User: A phenylalanine on a helix of my target, a DUF493 domain-containing protein from unclassified Bacteroidota, lies against the heavy chain of an antibody Fv.

Target: MESKSLDYNNLLFHLVKDFSWPNEYMFKFIVPFDVSSLNELKALFHSKAKVSHRESKNGKYISLTALQIMENPDEVIEIYLKAEKIKDIIAL

Starting Fv: VH: EVQLVESGGGLVQPGGSLRLSCSASGFSIINYAMHWVRQVPGKGLVWISFTAGAVTLTAYADSVRGRFIISRDNAKNTLYLEMNNLRGEDTAVYYCARHLGDEDDWGQGTLVTVSS VL: DIQLTQSPDSLAVSLGERATINCKSSQSLLYSLHGRLYLNWYQQRPGQPPRLLIHWASNRASGVPDRFSGSGFGTDFTLTITSLQAEDVAIYYCQQTLKAPYTFGQGTKLEIK

In silico complex, binder last:
Amino acid sequence: MESKSLDYNNLLFHLVKDFSWPNEYMFKFIVPFDVSSLNELKALFHSKAKVSHRESKNGKYISLTALQIMENPDEVIEIYLKAEKIKDIIAL
Amino acid sequence: EVQLVESGGGLVQPGGSLRLSCSASGFSIINYAMHWVRQVPGKGLVWISFTAGAVTLTAYADSVRGRFIISRDNAKNTLYLEMNNLRGEDTAVYYCARHLGDEDDWGQGTLVTVSS
Amino acid sequence: DIQLTQSPDSLAVSLGERATINCKSSQSLLYSLHGRLYLNWYQQRPGQPPRLLIHWASNRASGVPDRFSGSGFGTDFTLTITSLQAEDVAIYYCQQTLKAPYTFGQGTKLEIK
């Protein structure tokens, strides 16, 4: 969500309340269509993560899905915090 | 078999204090979100508080914030609700509940009566 | 705080017929990050603690018969009970779990006509 922080306290409550840990967590992001943004985003995930992406129909954006084993809710929050630094990123 | 058993309810005067216990068996309470929910006899359910995983994650309804304290003793596998400065509107059956995703378990409830 | 209003407050339905209970939220219950509607339904039979029926608006909880179903979007939610049976006599509550405090609706009493 560009220019707006996620409510990380509320997200943490949901992660603790609704999931058991360790958990294979699904991240979904949208970034501008360029190699730099895609590579920066891919770098957030372990080499064993299941990562896929596709271009938007108009070619302006890339949608990325990553499935990664996360040990605890705090690690999930850290991924979102790092991703937030990528220009024009939207978390889904 | 999962079981939750509340205790510690009773009659208390306004301004008084009471501590409720919820003994859990069949699972470890540290692994789950644990809730307190109350119900005035003949009335609806009212969420009070929860704690989850580490004791650092807690939340309270506004009507009890600052007066009630949720805590747990992992060695005894027991959830607690410390209730201070009790008021007439706190009279209710108090339930503890375990919650994870689409599963829940509830205790039988314990009655707290706040009366002069 | 997110307020939930159920309707009707009570209803009577003949055995084998369909019952419909509505829950309206003061705010959208969609959590876009997880793509889920944070609305639960509970059944409370006389003299018993509550029982979870529906999680995330439409997911039946473990052990709940398929005659119970939930639907809805945003602020408007429905619990539907088909082929009503005598054991379905209870009070039904919706609860939002999007933001603390995790408020309940006022309840709907279901009786056999």

How do they meet?

Model: None of these antibodies has been made or assayed, so structures and binding effects alike are predictions. With each chain numbered sequentially, that residue is target Phe13, touched by heavy-chain Phe50 and Leu57. The light chain covers target Leu11, His14, Lys17 and Asp18.

User: What does light-chain Thr97Asp do?

Model: This mutant is predicted to bind better and is carried forward. In CDR-L3, threonine offers target Lys17 only a backbone hydrogen bond. Aspartate rests against that lysine and forms a salt bridge, so charge pairing probably explains the gain.

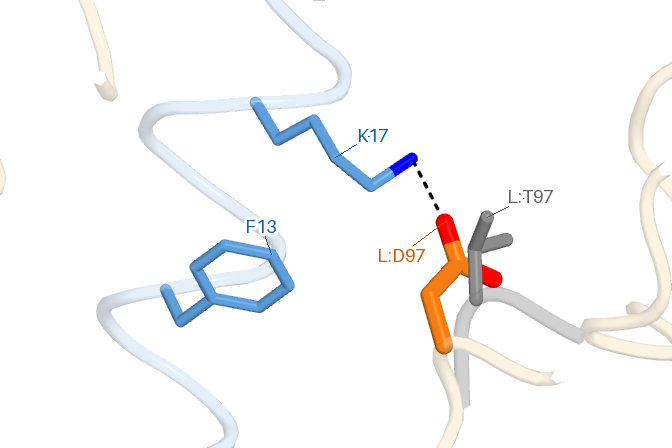
Light-chain Thr97Asp near target Phe13 and Lys17, with the old side chain gray, the new one orange and target residues blue. These views use one predicted model apiece and draw its polar contacts as dashes; some don't hold up in repeat predictions, and the text doesn't count them.

User: And heavy-chain Tyr32Arg with light-chain Leu33Asp and Tyr38Leu?

Model: Predicted binding is far worse, with no reliable pose. Beforehand, light-chain Leu33 in CDR-L1 sits among target Leu11, Tyr80, Ala91 and Leu92, and light-chain Tyr38 hydrogen-bonds to target Asp18. Putting charge in that greasy patch and removing the hydroxyl could both hurt.

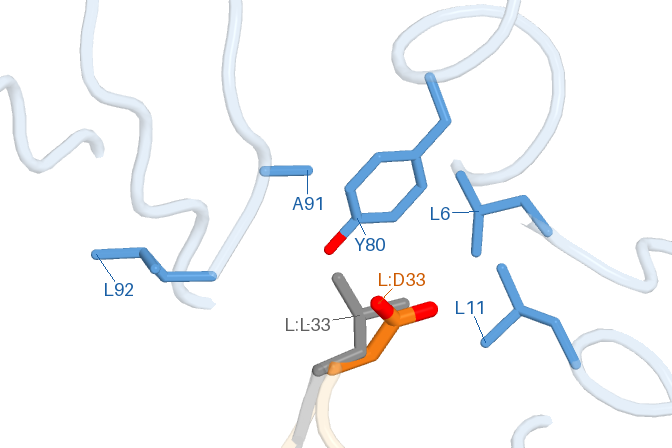
Light-chain Leu33Asp, laid onto the earlier pose, near target Leu11, Tyr80 and Leu92.

User: What about heavy-chain Leu57Arg and Gly101Asp with light-chain His34Asn and Tyr102Phe?

Model: The mutant is expected to bind far worse and cannot be placed confidently. It alters two hydrogen-bonding residues: light-chain His34, partner of target Tyr25, and light-chain Tyr102, partner of target Asn10. The new aspartate might also repel target Asp18.

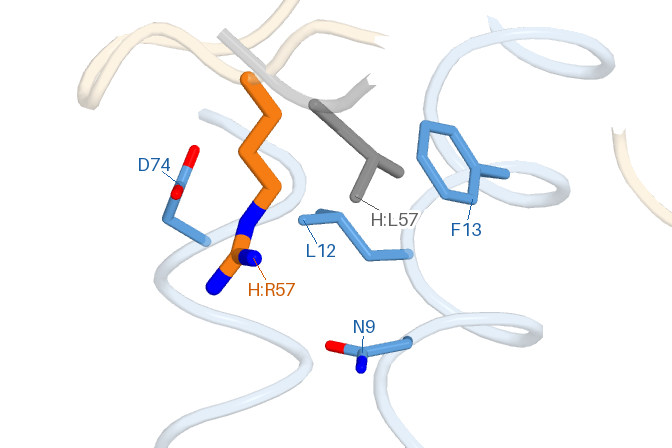
Heavy-chain Leu57Arg near target Asn9, Leu12 and Phe13.

User: How does heavy-chain Val55Ala fare with light-chain His34Phe?

Model: Better binding is predicted, making this the best design so far. The phenylalanine trades a hydrogen bond to target Tyr25 for packing against target Leu11 and Phe19. In CDR-H2, alanine meets target Leu12, whereas valine only grazes target Asp74. Either nonpolar contact could be responsible.

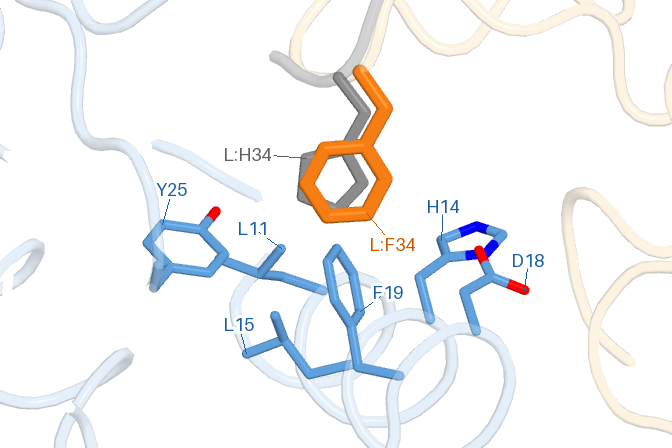
Light-chain His34Phe near target Leu11, Phe19 and Tyr25.

User: And heavy-chain Ala55Pro with Leu57His?

Model: Predicted binding hardly changes, so neither is kept. Proline shifts its position's contact from target Leu12 to Asp74, while histidine keeps target Leu12 and exchanges Phe13 for Val16, apparently an even trade.

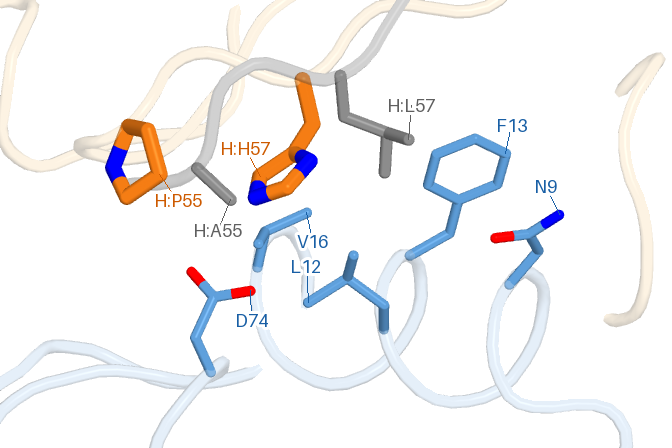
Heavy-chain Leu57His and Ala55Pro near target Leu12, Phe13, Val16 and Asp74.

User: What about heavy-chain Ala33Pro alone?

Model: It is predicted to bind about the same, and alanine stays. Both residues merely brush target Lys17 from CDR-H1, leaving little contact to gain or lose.

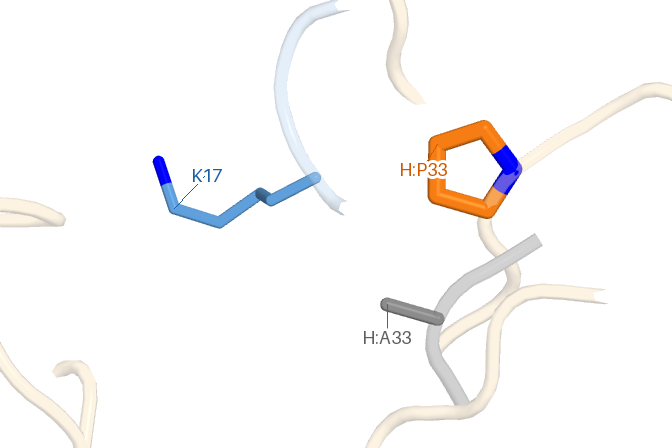
Heavy-chain Ala33Pro near target Lys17.

User: And heavy-chain Leu100Gln with light-chain Leu33Thr, Phe34Gly and Asp97Gly?

Model: Modelled binding is far worse, and the pose is uncertain. These mutations remove the salt bridge to target Lys17 and three hydrophobic side chains that together cover target Leu11 and Phe19. Their separate costs are unknown.

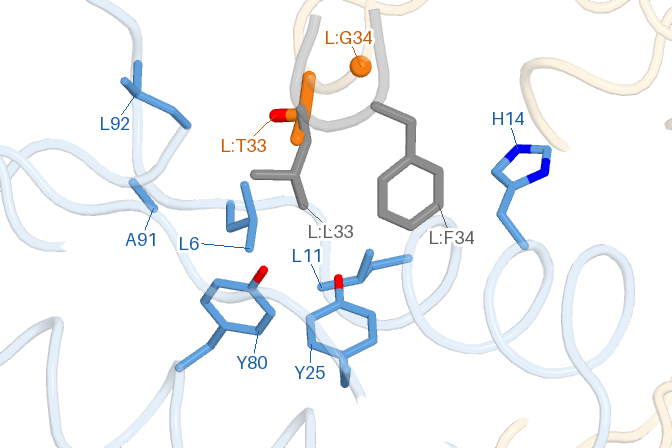
Light-chain Leu33Thr and Phe34Gly near target Leu11, Tyr25 and Leu92.

User: What comes of heavy-chain Ala33Gln with Leu100Tyr?

Model: This mutant is predicted to bind far worse. Glutamine reaches target Phe13 and Val16, but tyrosine in CDR-H3 gives up leucine's packing on target Asp18 and Phe19 and only skims Ser20. Light-chain Asp97 also loses its backbone hydrogen bond to target Lys17. The larger ring may fit poorly, though neither mutation is isolated.

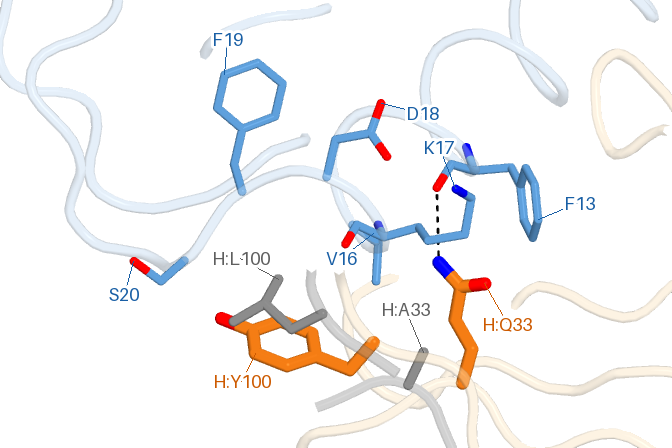
Heavy-chain Ala33Gln and Leu100Tyr near target Phe13, Val16, Asp18 and Phe19.

User: And heavy-chain Ala54Ile and Ala55Gly with light-chain Leu98Tyr?

Model: Predicted binding stays level, and the mutant is set aside. Isoleucine meets target Trp21 instead of Pro73, and glycine loses target Leu12. Tyrosine keeps a backbone hydrogen bond to target His14 and adds one to Asn10. Gains and losses may cancel.

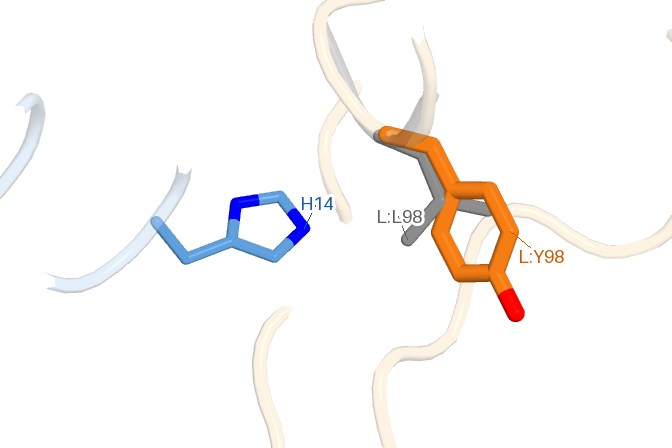
Light-chain Leu98Tyr near target His14.

User: What about heavy-chain Gly101Pro with light-chain Leu98Tyr and Ala100Ser?

Model: The prediction is better binding, and all three are kept. Proline packs against target Asp18, where glycine has no steady contact, and may stiffen CDR-H3. Tyrosine again adds the backbone bond to target Asn10, and serine stays against target Phe13. Heavy-chain His99 gains target Lys17, while heavy-chain Leu100 loses target Asp18 and Phe19, so the benefit may reflect a wider rearrangement.

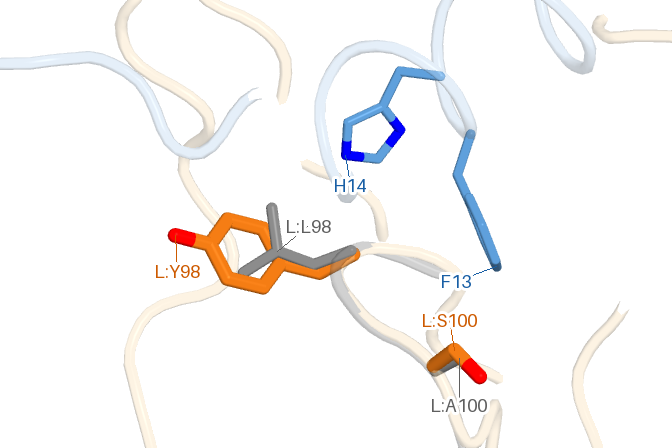
Light-chain Leu98Tyr and Ala100Ser near target Phe13 and His14.

User: And heavy-chain Ala33Asp and Pro101Glu with light-chain Tyr31Trp and Leu33Asp?

Model: Far worse binding is predicted, without a trustworthy pose. Glutamate could repel target Asp18, and charge again replaces the leucine in the hydrophobic patch. Tryptophan might also crowd target Leu11 and His14, where the tyrosine rests.

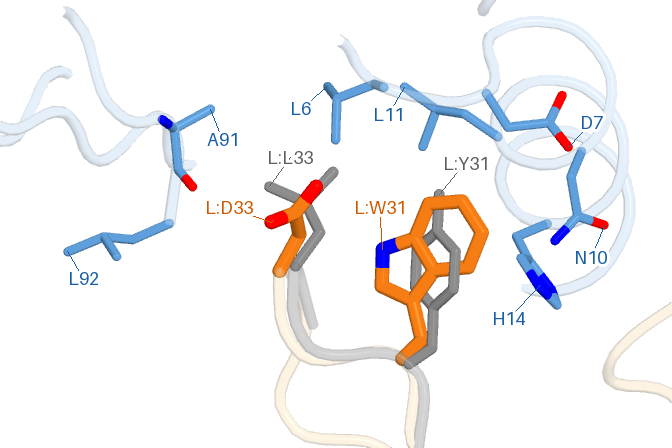
Light-chain Tyr31Trp and Leu33Asp, laid onto the earlier pose, near target Leu11, His14 and Leu92.

User: What does heavy-chain Leu57Arg do by itself?

Model: It leaves predicted binding about the same and is not kept. Arginine retains target Leu12, loses Phe13 and hydrogen-bonds to Asn9. This suggests it is not the main problem in the earlier mutant containing it.

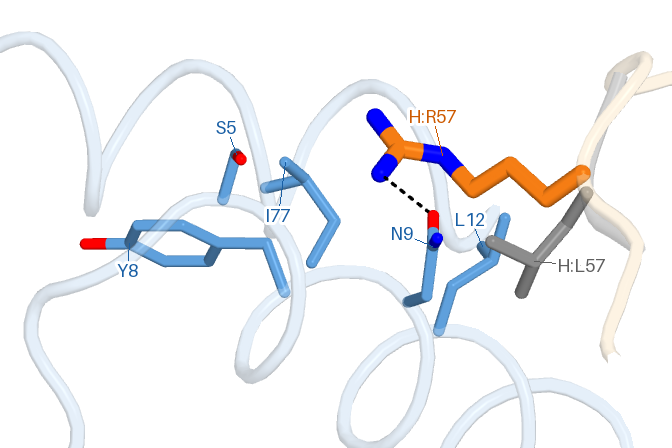
Heavy-chain Leu57Arg, with the old binder laid onto the new pose, near target Asn9 and Leu12.

User: And heavy-chain Ala52Ser and Thr58Ile with light-chain Leu37Asn and Lys99Thr?

Model: The combination is computed to bind far worse. Serine keeps alanine's contact with target Val16, and the other positions touch the target faintly or not at all, before and after. The contacts do not explain this result.

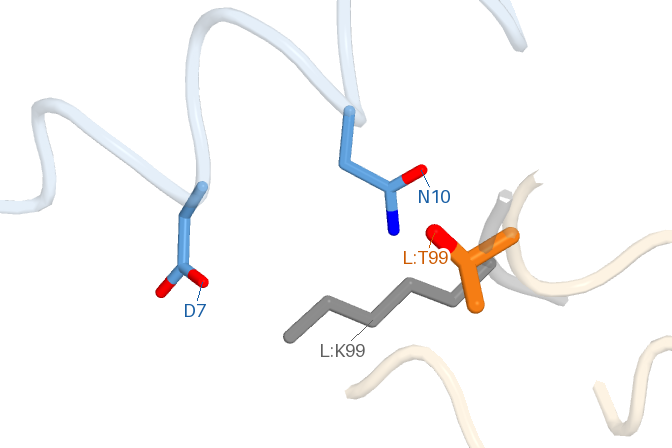
Light-chain Lys99Thr near target Asp7 and Asn10.

User: How about heavy-chain Pro101Met with light-chain Leu33Ser?

Model: Expected binding is far worse, and no dependable pose emerges. Serine is probably too small and polar to replace leucine against target Leu11, Tyr80, Ala91 and Leu92, though losing the proline beside target Asp18 may matter too.

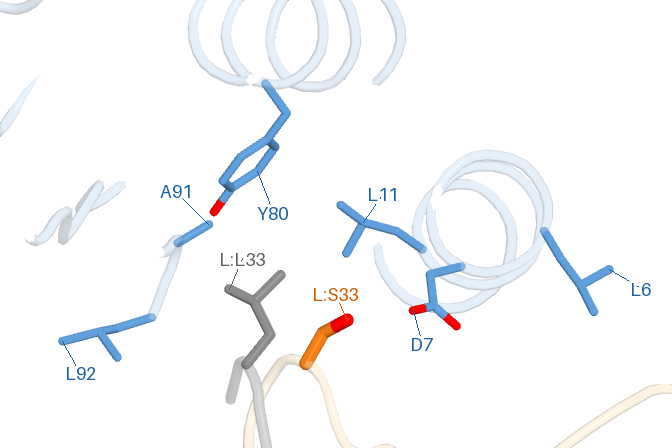
Light-chain Leu33Ser near target Leu11, Tyr80, Ala91 and Leu92.

User: And heavy-chain Leu57Thr with light-chain Leu33Phe?

Model: This mutant is predicted to bind worse. Threonine keeps target Phe13 and swaps Leu12 for Val16. Phenylalanine reaches target Leu6 but loses Leu11 and Leu92, while neighbouring light-chain Phe34 leaves target Phe19 and Tyr25. Shape may therefore count here alongside hydrophobicity.

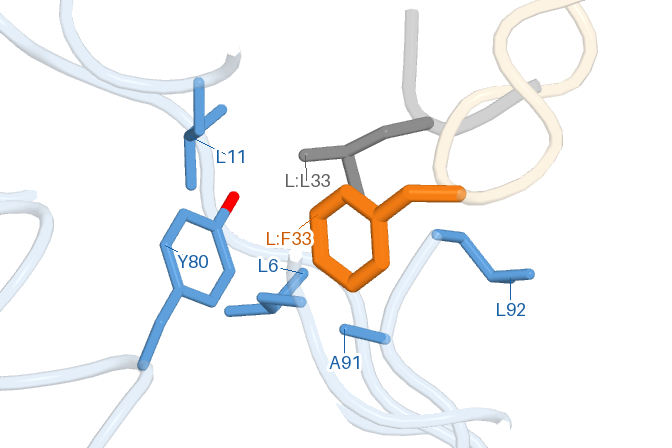
Light-chain Leu33Phe near target Leu6, Leu11, Tyr80 and Leu92.

User: What about light-chain Phe34Thr alone?

Model: It makes predicted binding far worse. The ring lies against target Leu11, Phe19 and Tyr25, whereas threonine scarcely reaches target Leu11 and Leu92. Light-chain Leu33 also loses target Tyr80. This isolated mutation suggests that the position needs a ring's reach.

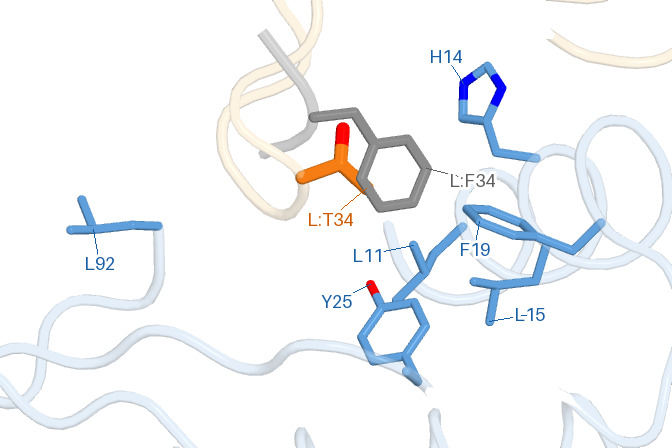
Light-chain Phe34Thr near target Leu11, Phe19 and Tyr25.

User: And heavy-chain Phe50Pro?

Model: Binding is predicted to be similar, so phenylalanine stays. Proline loses target Lys17 but still touches Phe13. Heavy-chain Ala52 takes over from heavy-chain Ala59 against that ring, perhaps keeping it adequately covered.

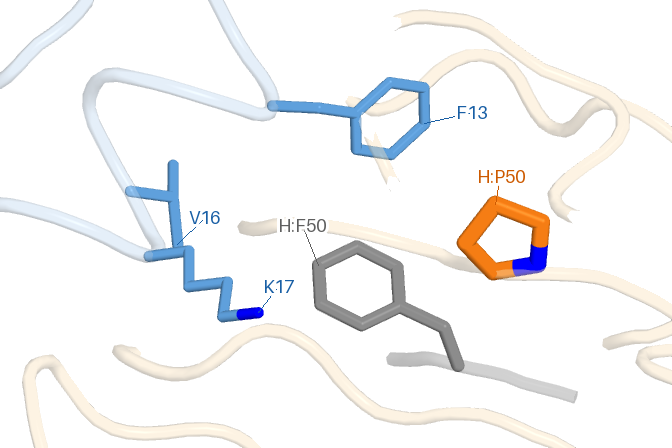
Heavy-chain Phe50Pro near target Phe13, Val16 and Lys17.

User: What about heavy-chain Ala33Met and Ala54Ile with light-chain Lys99Thr and Pro101Thr?

Model: This mutant is predicted to bind better and becomes the best design so far. Long, flexible methionine packs against target Phe13 and Lys17, where alanine only brushes the lysine. Isoleucine adds contacts with target Trp21 and Pro73. The threonines make little or no contact, so added hydrophobic packing is the likeliest cause, although no mutation is isolated.

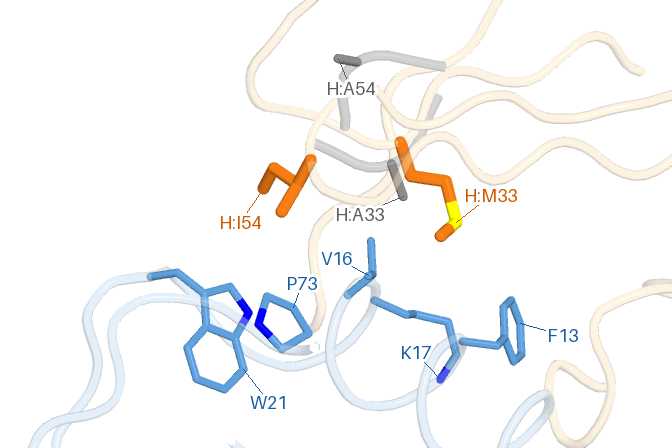
Heavy-chain Ala33Met and Ala54Ile near target Phe13, Lys17, Trp21 and Pro73.

User: Which design is best overall?

Model: That last mutant, which is predicted to bind far better than the starting Fv.

Final Fv: VH: EVQLVESGGGLVQPGGSLRLSCSASGFSIINYMMHWVRQVPGKGLVWISFTAGIATLTAYADSVRGRFIISRDNAKNTLYLEMNNLRGEDTAVYYCARHLPDEDDWGQGTLVTVSS VL: DIQLTQSPDSLAVSLGERATINCKSSQSLLYSLFGRLYLNWYQQRPGQPPRLLIHWASNRASGVPDRFSGSGFGTDFTLTITSLQAEDVAIYYCQQDYTSTYTFGQGTKLEIK

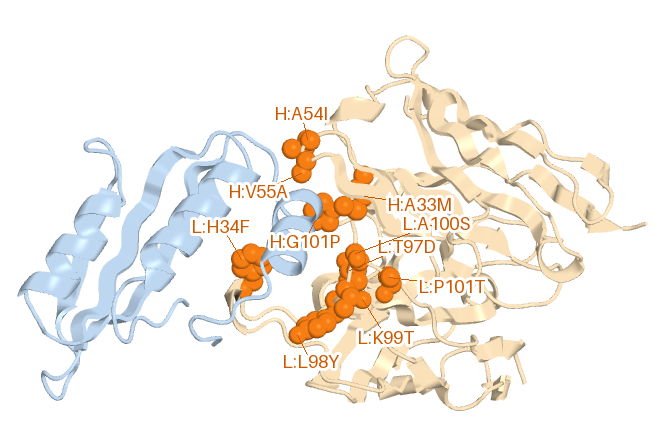
The whole final complex, with the target pale blue, the binder pale orange and side chains that differ from the start as orange spheres.

User: What does this target want from a binder?

Model: The predictions favor leucine at light-chain 33 and phenylalanine at light-chain 34 for the hydrophobic surface around target Leu11, plus aspartate at light-chain 97 for target Lys17. The favored design surrounds target Phe13 with nonpolar heavy-chain Met33, Phe50 and Leu57, though the latter two tolerate some substitution, and sets heavy-chain Ile54 against target Trp21. It meets target Asp18 with packing from heavy-chain Pro101, a hydrogen bond from light-chain Tyr38 and a salt bridge from light-chain Arg36.

The predictions argue most directly against shrinking light-chain 34. On evidence from combined mutations only, they also disfavor polar, charged or bulkier residues at light-chain 33 and acids at heavy-chain 101.